# A nanobody against an Actinomycetes nuclear transport factor 2 family protein

The target was a nuclear transport factor 2 family protein from Actinomycetes, possibly one domain of it.

Target sequence: MTPTEPTVRALVDAINAGDRDGFVARLAEDVTMSDDGSDHDPNEWIDREIFGSNGRMAVLSETDGGRGLVARFRNDAWGEMRTRWHFTVEDGKVRHFETGQA

Starting nanobody, numbered sequentially along the chain: QVQLQESGGGLVQAGGSLRLSCAASGSDFSTNIMGWYRQAPGKEREFVAAINPRGDTKYADSVKGRFTISRDNAKNTVYLQMNSLKPEDTAVYYCAVEKGLYLPPDYWGQGTQVTVSS

Modelled complex:
Amino acid sequence: MTPTEPTVRALVDAINAGDRDGFVARLAEDVTMSDDGSDHDPNEWIDREIFGSNGRMAVLSETDGGRGLVARFRNDAWGEMRTRWHFTVEDGKVRHFETGQA
Amino acid sequence: QVQLQESGGGLVQAGGSLRLSCAASGSDFSTNIMGWYRQAPGKEREFVAAINPRGDTKYADSVKGRFTISRDNAKNTVYLQMNSLKPEDTAVYYCAVEKGLYLPPDYWGQGTQVTVSS
């Protein structure tokens, strides 16, 4: 499905297009993120898990006006995963995002 | 196909340590996601740890800081170092090949018993 929240939709589209610049363009300058409750550097993490590992995302459901997702995510590092995502969107930019086991 | 053989289980006192090994044979070990699971009597088999080909790891919350998964691709072996063992860690421990993180594994070993006495 297509996310209702426009910023999150743009991020999902960027993932599926392999478009790192498009993804980063939607992030605040001081963006933070966590994966399974552990903080990571967002730029390093997206390279390891998404753009350097052929990440792809199929959104299964959404919550919080499209800012929360349950998605089937796959990459070369971990294979297929059922994941939960949440994006904190301010002024059309993501200030924080988190992901992990759904 | 892939065959997995666990070893290193046994009886240990609480606070003690054990190191489990899992020897893999068959297909390309170095490209597999390897995992450890455990099953206590009367409970469902639960995730313990996983390691991917890059060496990234994931752990169940109940074992973080106490257990360490590692791999030796030259020996086709995955390890689980278990420190600060508790009676609650008593279970049969299974090595597994995972299709994907958080998905049911494709292949399982026979299991090795770990018993932690108080």

All structures and binding outcomes here were computed, and none came from an experiment.

## CDR3 and CDR2 near the target's W78 loop

The first mutant carried K99D in CDR3, where the binder's lysine only grazed target G79 and E80. The swap came out level with the starting design in the prediction, so the start remained the running best. D99 brushed the same residues and W78, probably too lightly for the reversed charge to matter.

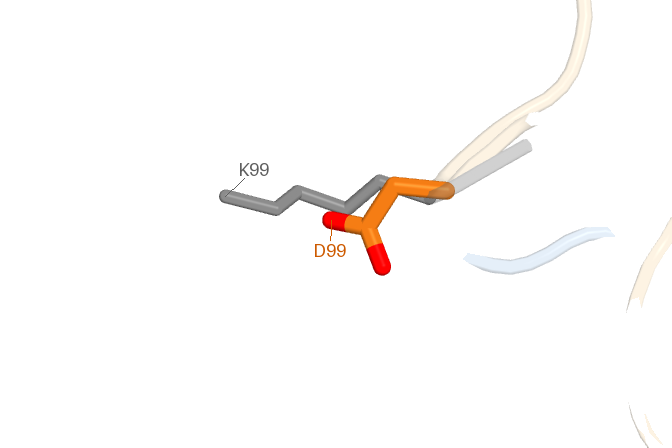
K99D, with the old side chain gray and the new one orange; target residues, blue in these close-ups, are too distant to be drawn here. The close-ups each come from a single predicted structure, whose polar contacts are dashed; the text goes by what most predictions agree on, which may be fewer bonds.

The next mutant paired A50P with L101F. The binder's A50, in CDR2, lightly touched target W78, while L101 lay against W78 and M81 and shared a backbone-to-backbone hydrogen bond with W78. The pair was predicted to destabilize the complex. The mutant could not be placed reliably, and either a proline-strained backbone or a bulky ring at 101 could have been responsible.

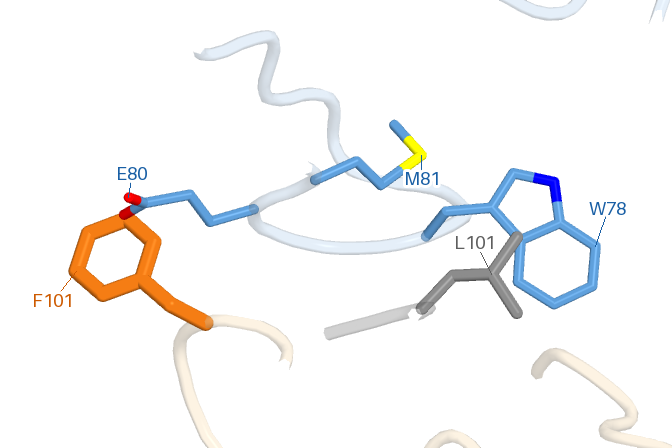
L101F overlaid on the running best's pose, with target W78, E80 and M81.

R54G and L101I came together. Besides the leucine on W78 and M81, they replaced a CDR2 arginine that formed a salt bridge with target E49, hydrogen-bonded to S53 and the R48 backbone, and rested against R48 despite their like charges. This mutant scored far below the running best. Its binding mode was uncertain. Glycine removed the arginine's whole side chain and isoleucine moved a branch next to the backbone, but their effects could not be separated.

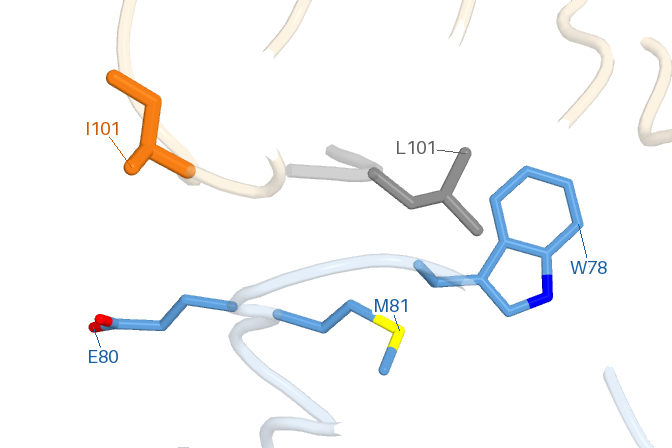
L101I overlaid on the running best's pose, with target W78, E80 and M81.

## Charged contacts and their neighbors

R54F changed only the binder arginine that reached target R48, E49 and S53. It was computed to be strongly unfavorable. No dependable pose emerged, plausibly because a phenyl ring offers neither a charge for E49 nor hydrogen-bond donors.

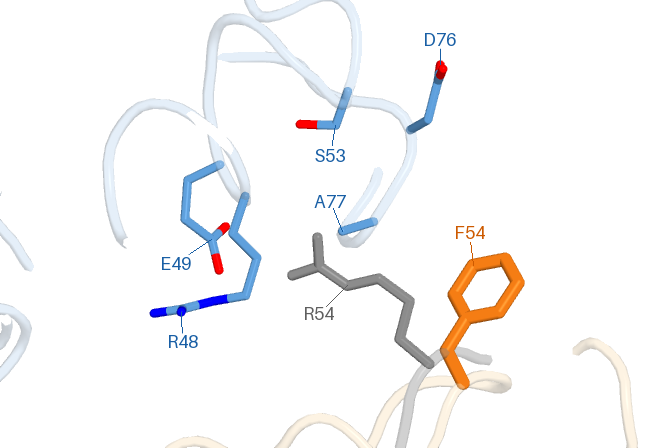
R54F beside target R48, E49, S53, D76 and A77.

P53M and D56W altered CDR2 on both sides of that arginine. P53 skimmed target A77, and D56 formed a salt bridge with R48, touched W78 and sat near the like-charged E49. The mutant came out behind in the prediction. With its placement unresolved, a loosened loop and crowding by tryptophan were both possible explanations.

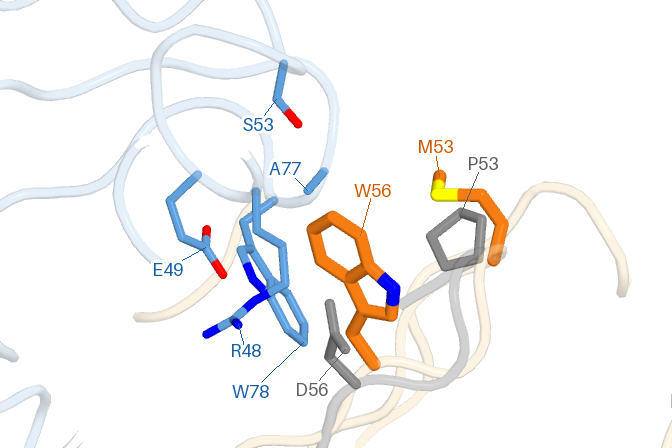
P53M and D56W with target R48, E49, S53, A77 and W78.

Another mutant combined I33F in CDR1 with K58I in CDR2. Both original residues leaned on target W78, and K58 also formed salt bridges with D35 and D36. Together the swaps were predicted to destabilize the complex severely. The model settled on no clear arrangement. Isoleucine could not pair with the aspartates, though a larger residue at 33 may also have disturbed the fit.

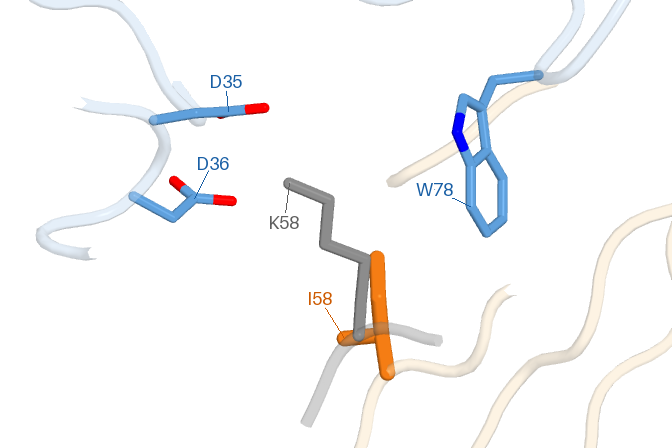
K58I near target D35, D36 and W78.

K99R kept the positive charge on the binder residue that grazed target G79 and E80. It scored about even with the running best and was not kept. R99 brushed only G79, supporting the idea that this side chain contributed little to the interface.

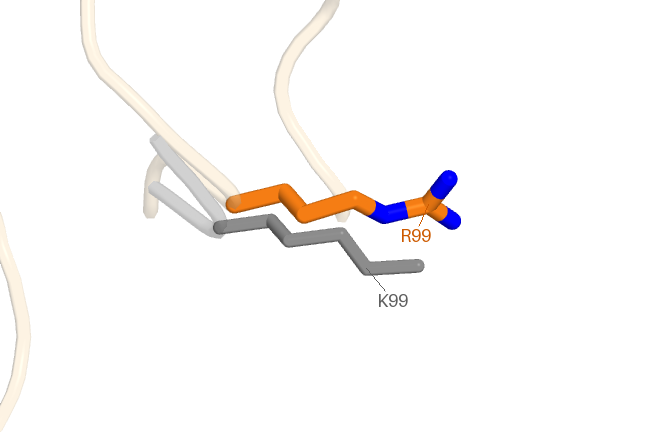
K99R, with no target residue near enough to be drawn.

R54S put a small polar residue in place of the binder arginine paired with target E49. The swap was computed to be unfavorable, though less so than phenylalanine. The pose was again uncertain. Serine can hydrogen-bond, but it probably lacked the reach and charge this site called for.

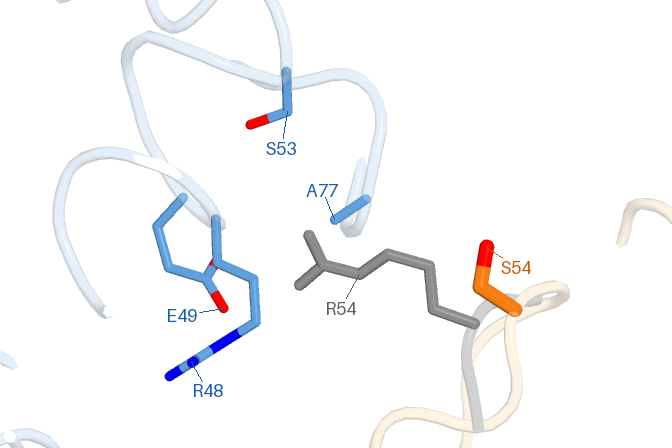
R54S beside target R48, E49, S53 and A77.

I33L and K58F revisited the binder residues flanking target W78, including the lysine that bridged to D35 and D36. This mutant scored below the running best and gave no trustworthy pose. Both mutants at these positions had lost the lysine's charge, a likely cost, although neither separated it from the change at 33.

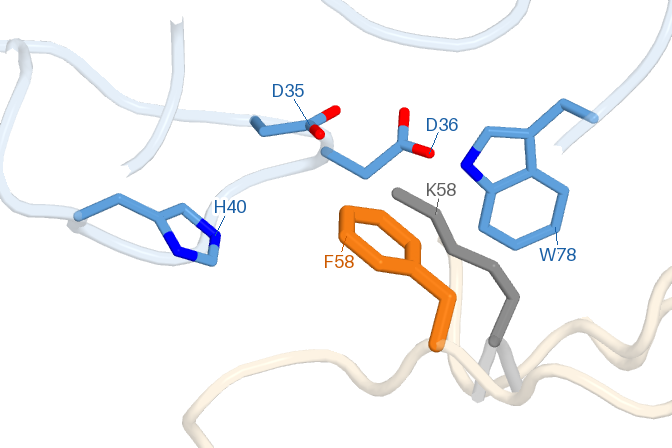
K58F near target D35, D36, H40 and W78.

## CDR3 along target residues 78 to 81

L101Q replaced the binder leucine lying on target W78 and M81. The prediction put it behind the running best. Its contacts could not be assigned with confidence, but a polar amide would be expected to suit that nonpolar surface poorly.

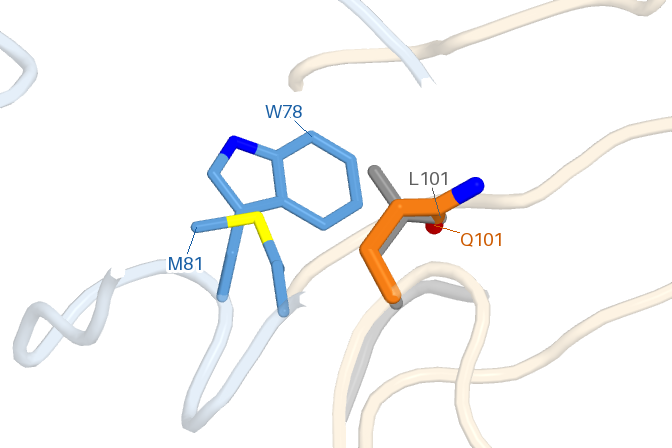
L101Q with target W78 and M81.

L103N changed a binder leucine that rested against target E80. It was predicted to stabilize the complex, and the mutant became the running best. N103 hydrogen-bonded to the E80 backbone, which probably suited this polar spot better than a hydrocarbon did. Elsewhere, the binder's N52 gained contact with target A77, while D56 lost its salt bridge to R48, suggesting that this bridge was dispensable.

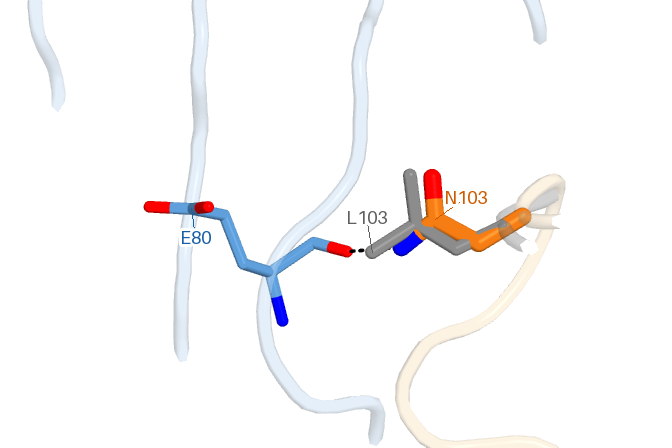
L103N beside target E80.

G55S and G100A were added to that design. The binder's G55, in CDR2, had no lasting contact with the target, and its G100 just skimmed W78, G79 and E80. The mutant came out ahead in the prediction, and both swaps were carried forward. A100 now nestled against G79 and E80, while S55 still made no stable contact. The binder's Y102 also settled against target D36, and D56 left W78. The new methyl may have filled a small gap, and replacing either glycine may have steadied a loop, so neither swap could take sole credit.

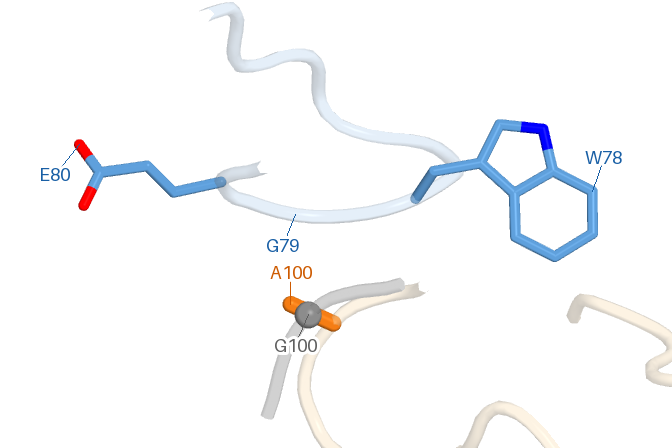
G100A with target W78, G79 and E80.

L101P and Y102L changed adjacent CDR3 residues. L101 held target W78 and M81, while Y102 hydrogen-bonded to D36 and lay against target D36, M81, G100 and Q101. The combination was computed to be highly unfavorable, and no reliable pose was found. Proline lacks a backbone NH and could have disrupted the pairing with W78, while leucine lacks tyrosine's ring and hydroxyl.

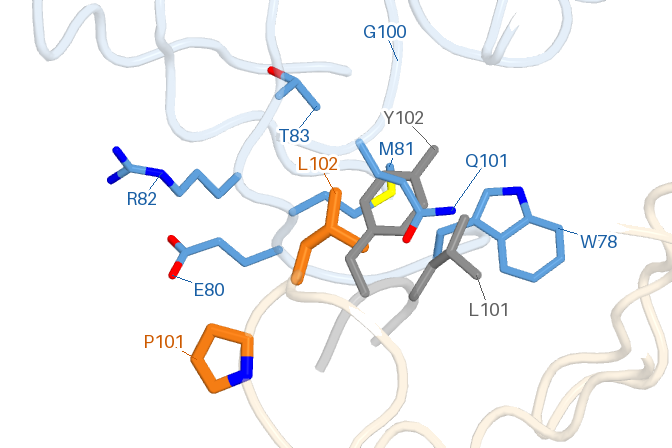
L101P and Y102L with target W78, E80, M81, R82, T83, G100 and Q101.

## The CDR2 and CDR3 loops and their bases

I51M changed a CDR2 residue that only brushed target W78. It scored below the running best. M51 made no persistent contact with the target, and so small a loss did not readily explain the result.

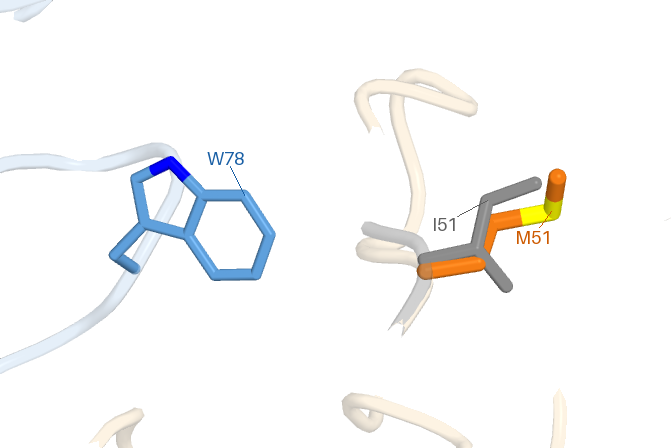
I51M near target W78.

R54Y was paired with Y102F. In the running best, the binder's R54 engaged target R48, E49 and A77, and Y102 hydrogen-bonded to D36 while lying across M81 and its neighbors. The mutant came out far behind in the prediction, with its placement in doubt. Losing the arginine could have been enough, given R54F, so the value of the hydroxyl at 102 remained unknown.

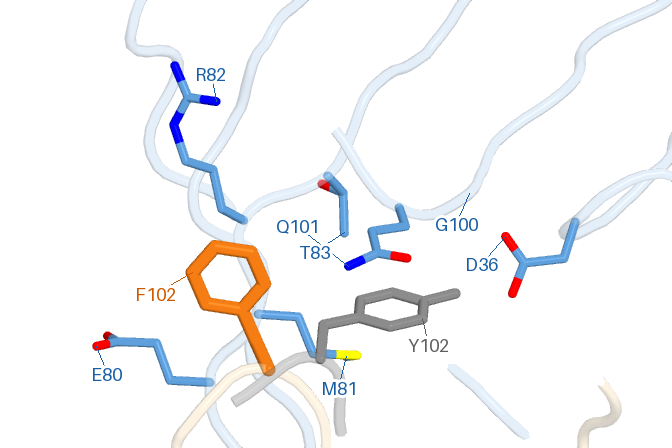
Y102F overlaid on the running best's pose, with target D36, E80, M81, R82, T83, G100 and Q101.

E98L replaced a glutamate at the base of CDR3 that had no regular contact with the target. The swap was computed to be favorable and joined the running best. L98 made no such contact either, so the interface did not explain the gain. Better support for the loop, or less negative charge near an acidic target, were possibilities.

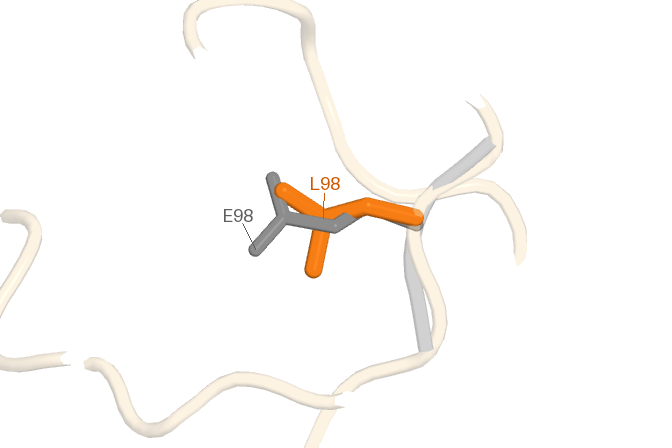
E98L, with no target residue near enough to be drawn.

L101N put a short amide where the binder's leucine met target W78 and M81. It was predicted to destabilize the complex greatly. No convincing pose remained, and as with glutamine, the likely cost was lost nonpolar contact.

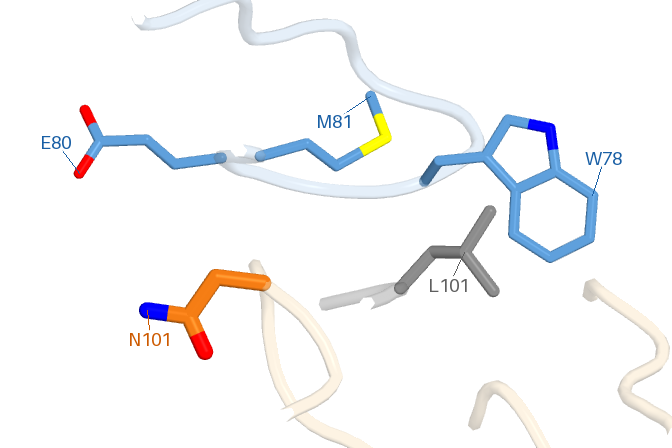
L101N overlaid on the running best's pose, with target W78, E80 and M81.

## The whole interface

The best design carried G55S, E98L, G100A and L103N. It scored far above the start in the prediction, and its interface was modelled with confidence.

Final nanobody: QVQLQESGGGLVQAGGSLRLSCAASGSDFSTNIMGWYRQAPGKEREFVAAINPRSDTKYADSVKGRFTISRDNAKNTVYLQMNSLKPEDTAVYYCAVLKALYNPPDYWGQGTQVTVSS

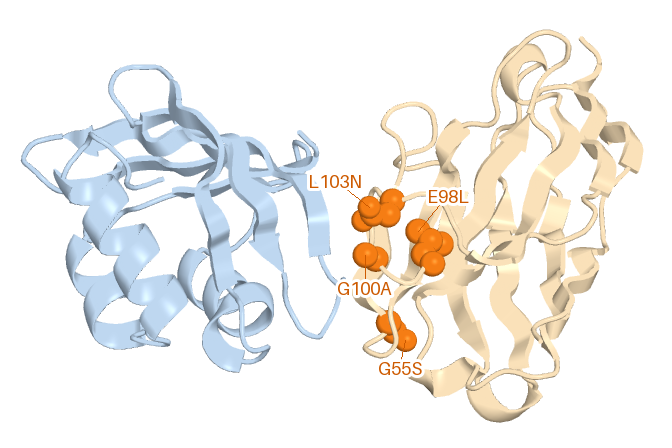
The final complex, with the target pale blue, the binder pale orange and the side chains that differ from the start as orange spheres.

The predictions favored a binder that surrounded target W78, here with I33, N52, K58 and L101. At binder position 101 they favored leucine, which met both W78 and M81 while its backbone paired with W78. Polar replacements there were unfavorable, and phenylalanine, isoleucine and proline appeared only in double mutants that also fell behind.

The target's acidic residues appeared to want long, positive side chains: R54 for E49 and, on less direct evidence, K58 for D35 and D36. The binder's Y102 linked D36 to M81 and Q101, though it was never changed alone. Along target G79 and E80, the predictions favored asparagine at 103 to bond with the backbone, and alanine at 100 in company with serine at 55. Leucine at 98 was favored without a direct contact, while 99 tolerated either charge.

The changes to avoid, by these predictions, were removing the arginine at 54, making 101 polar and putting methionine at 51, with more tentative warnings against hydrophobic residues at 58 and losing the tyrosine at 102.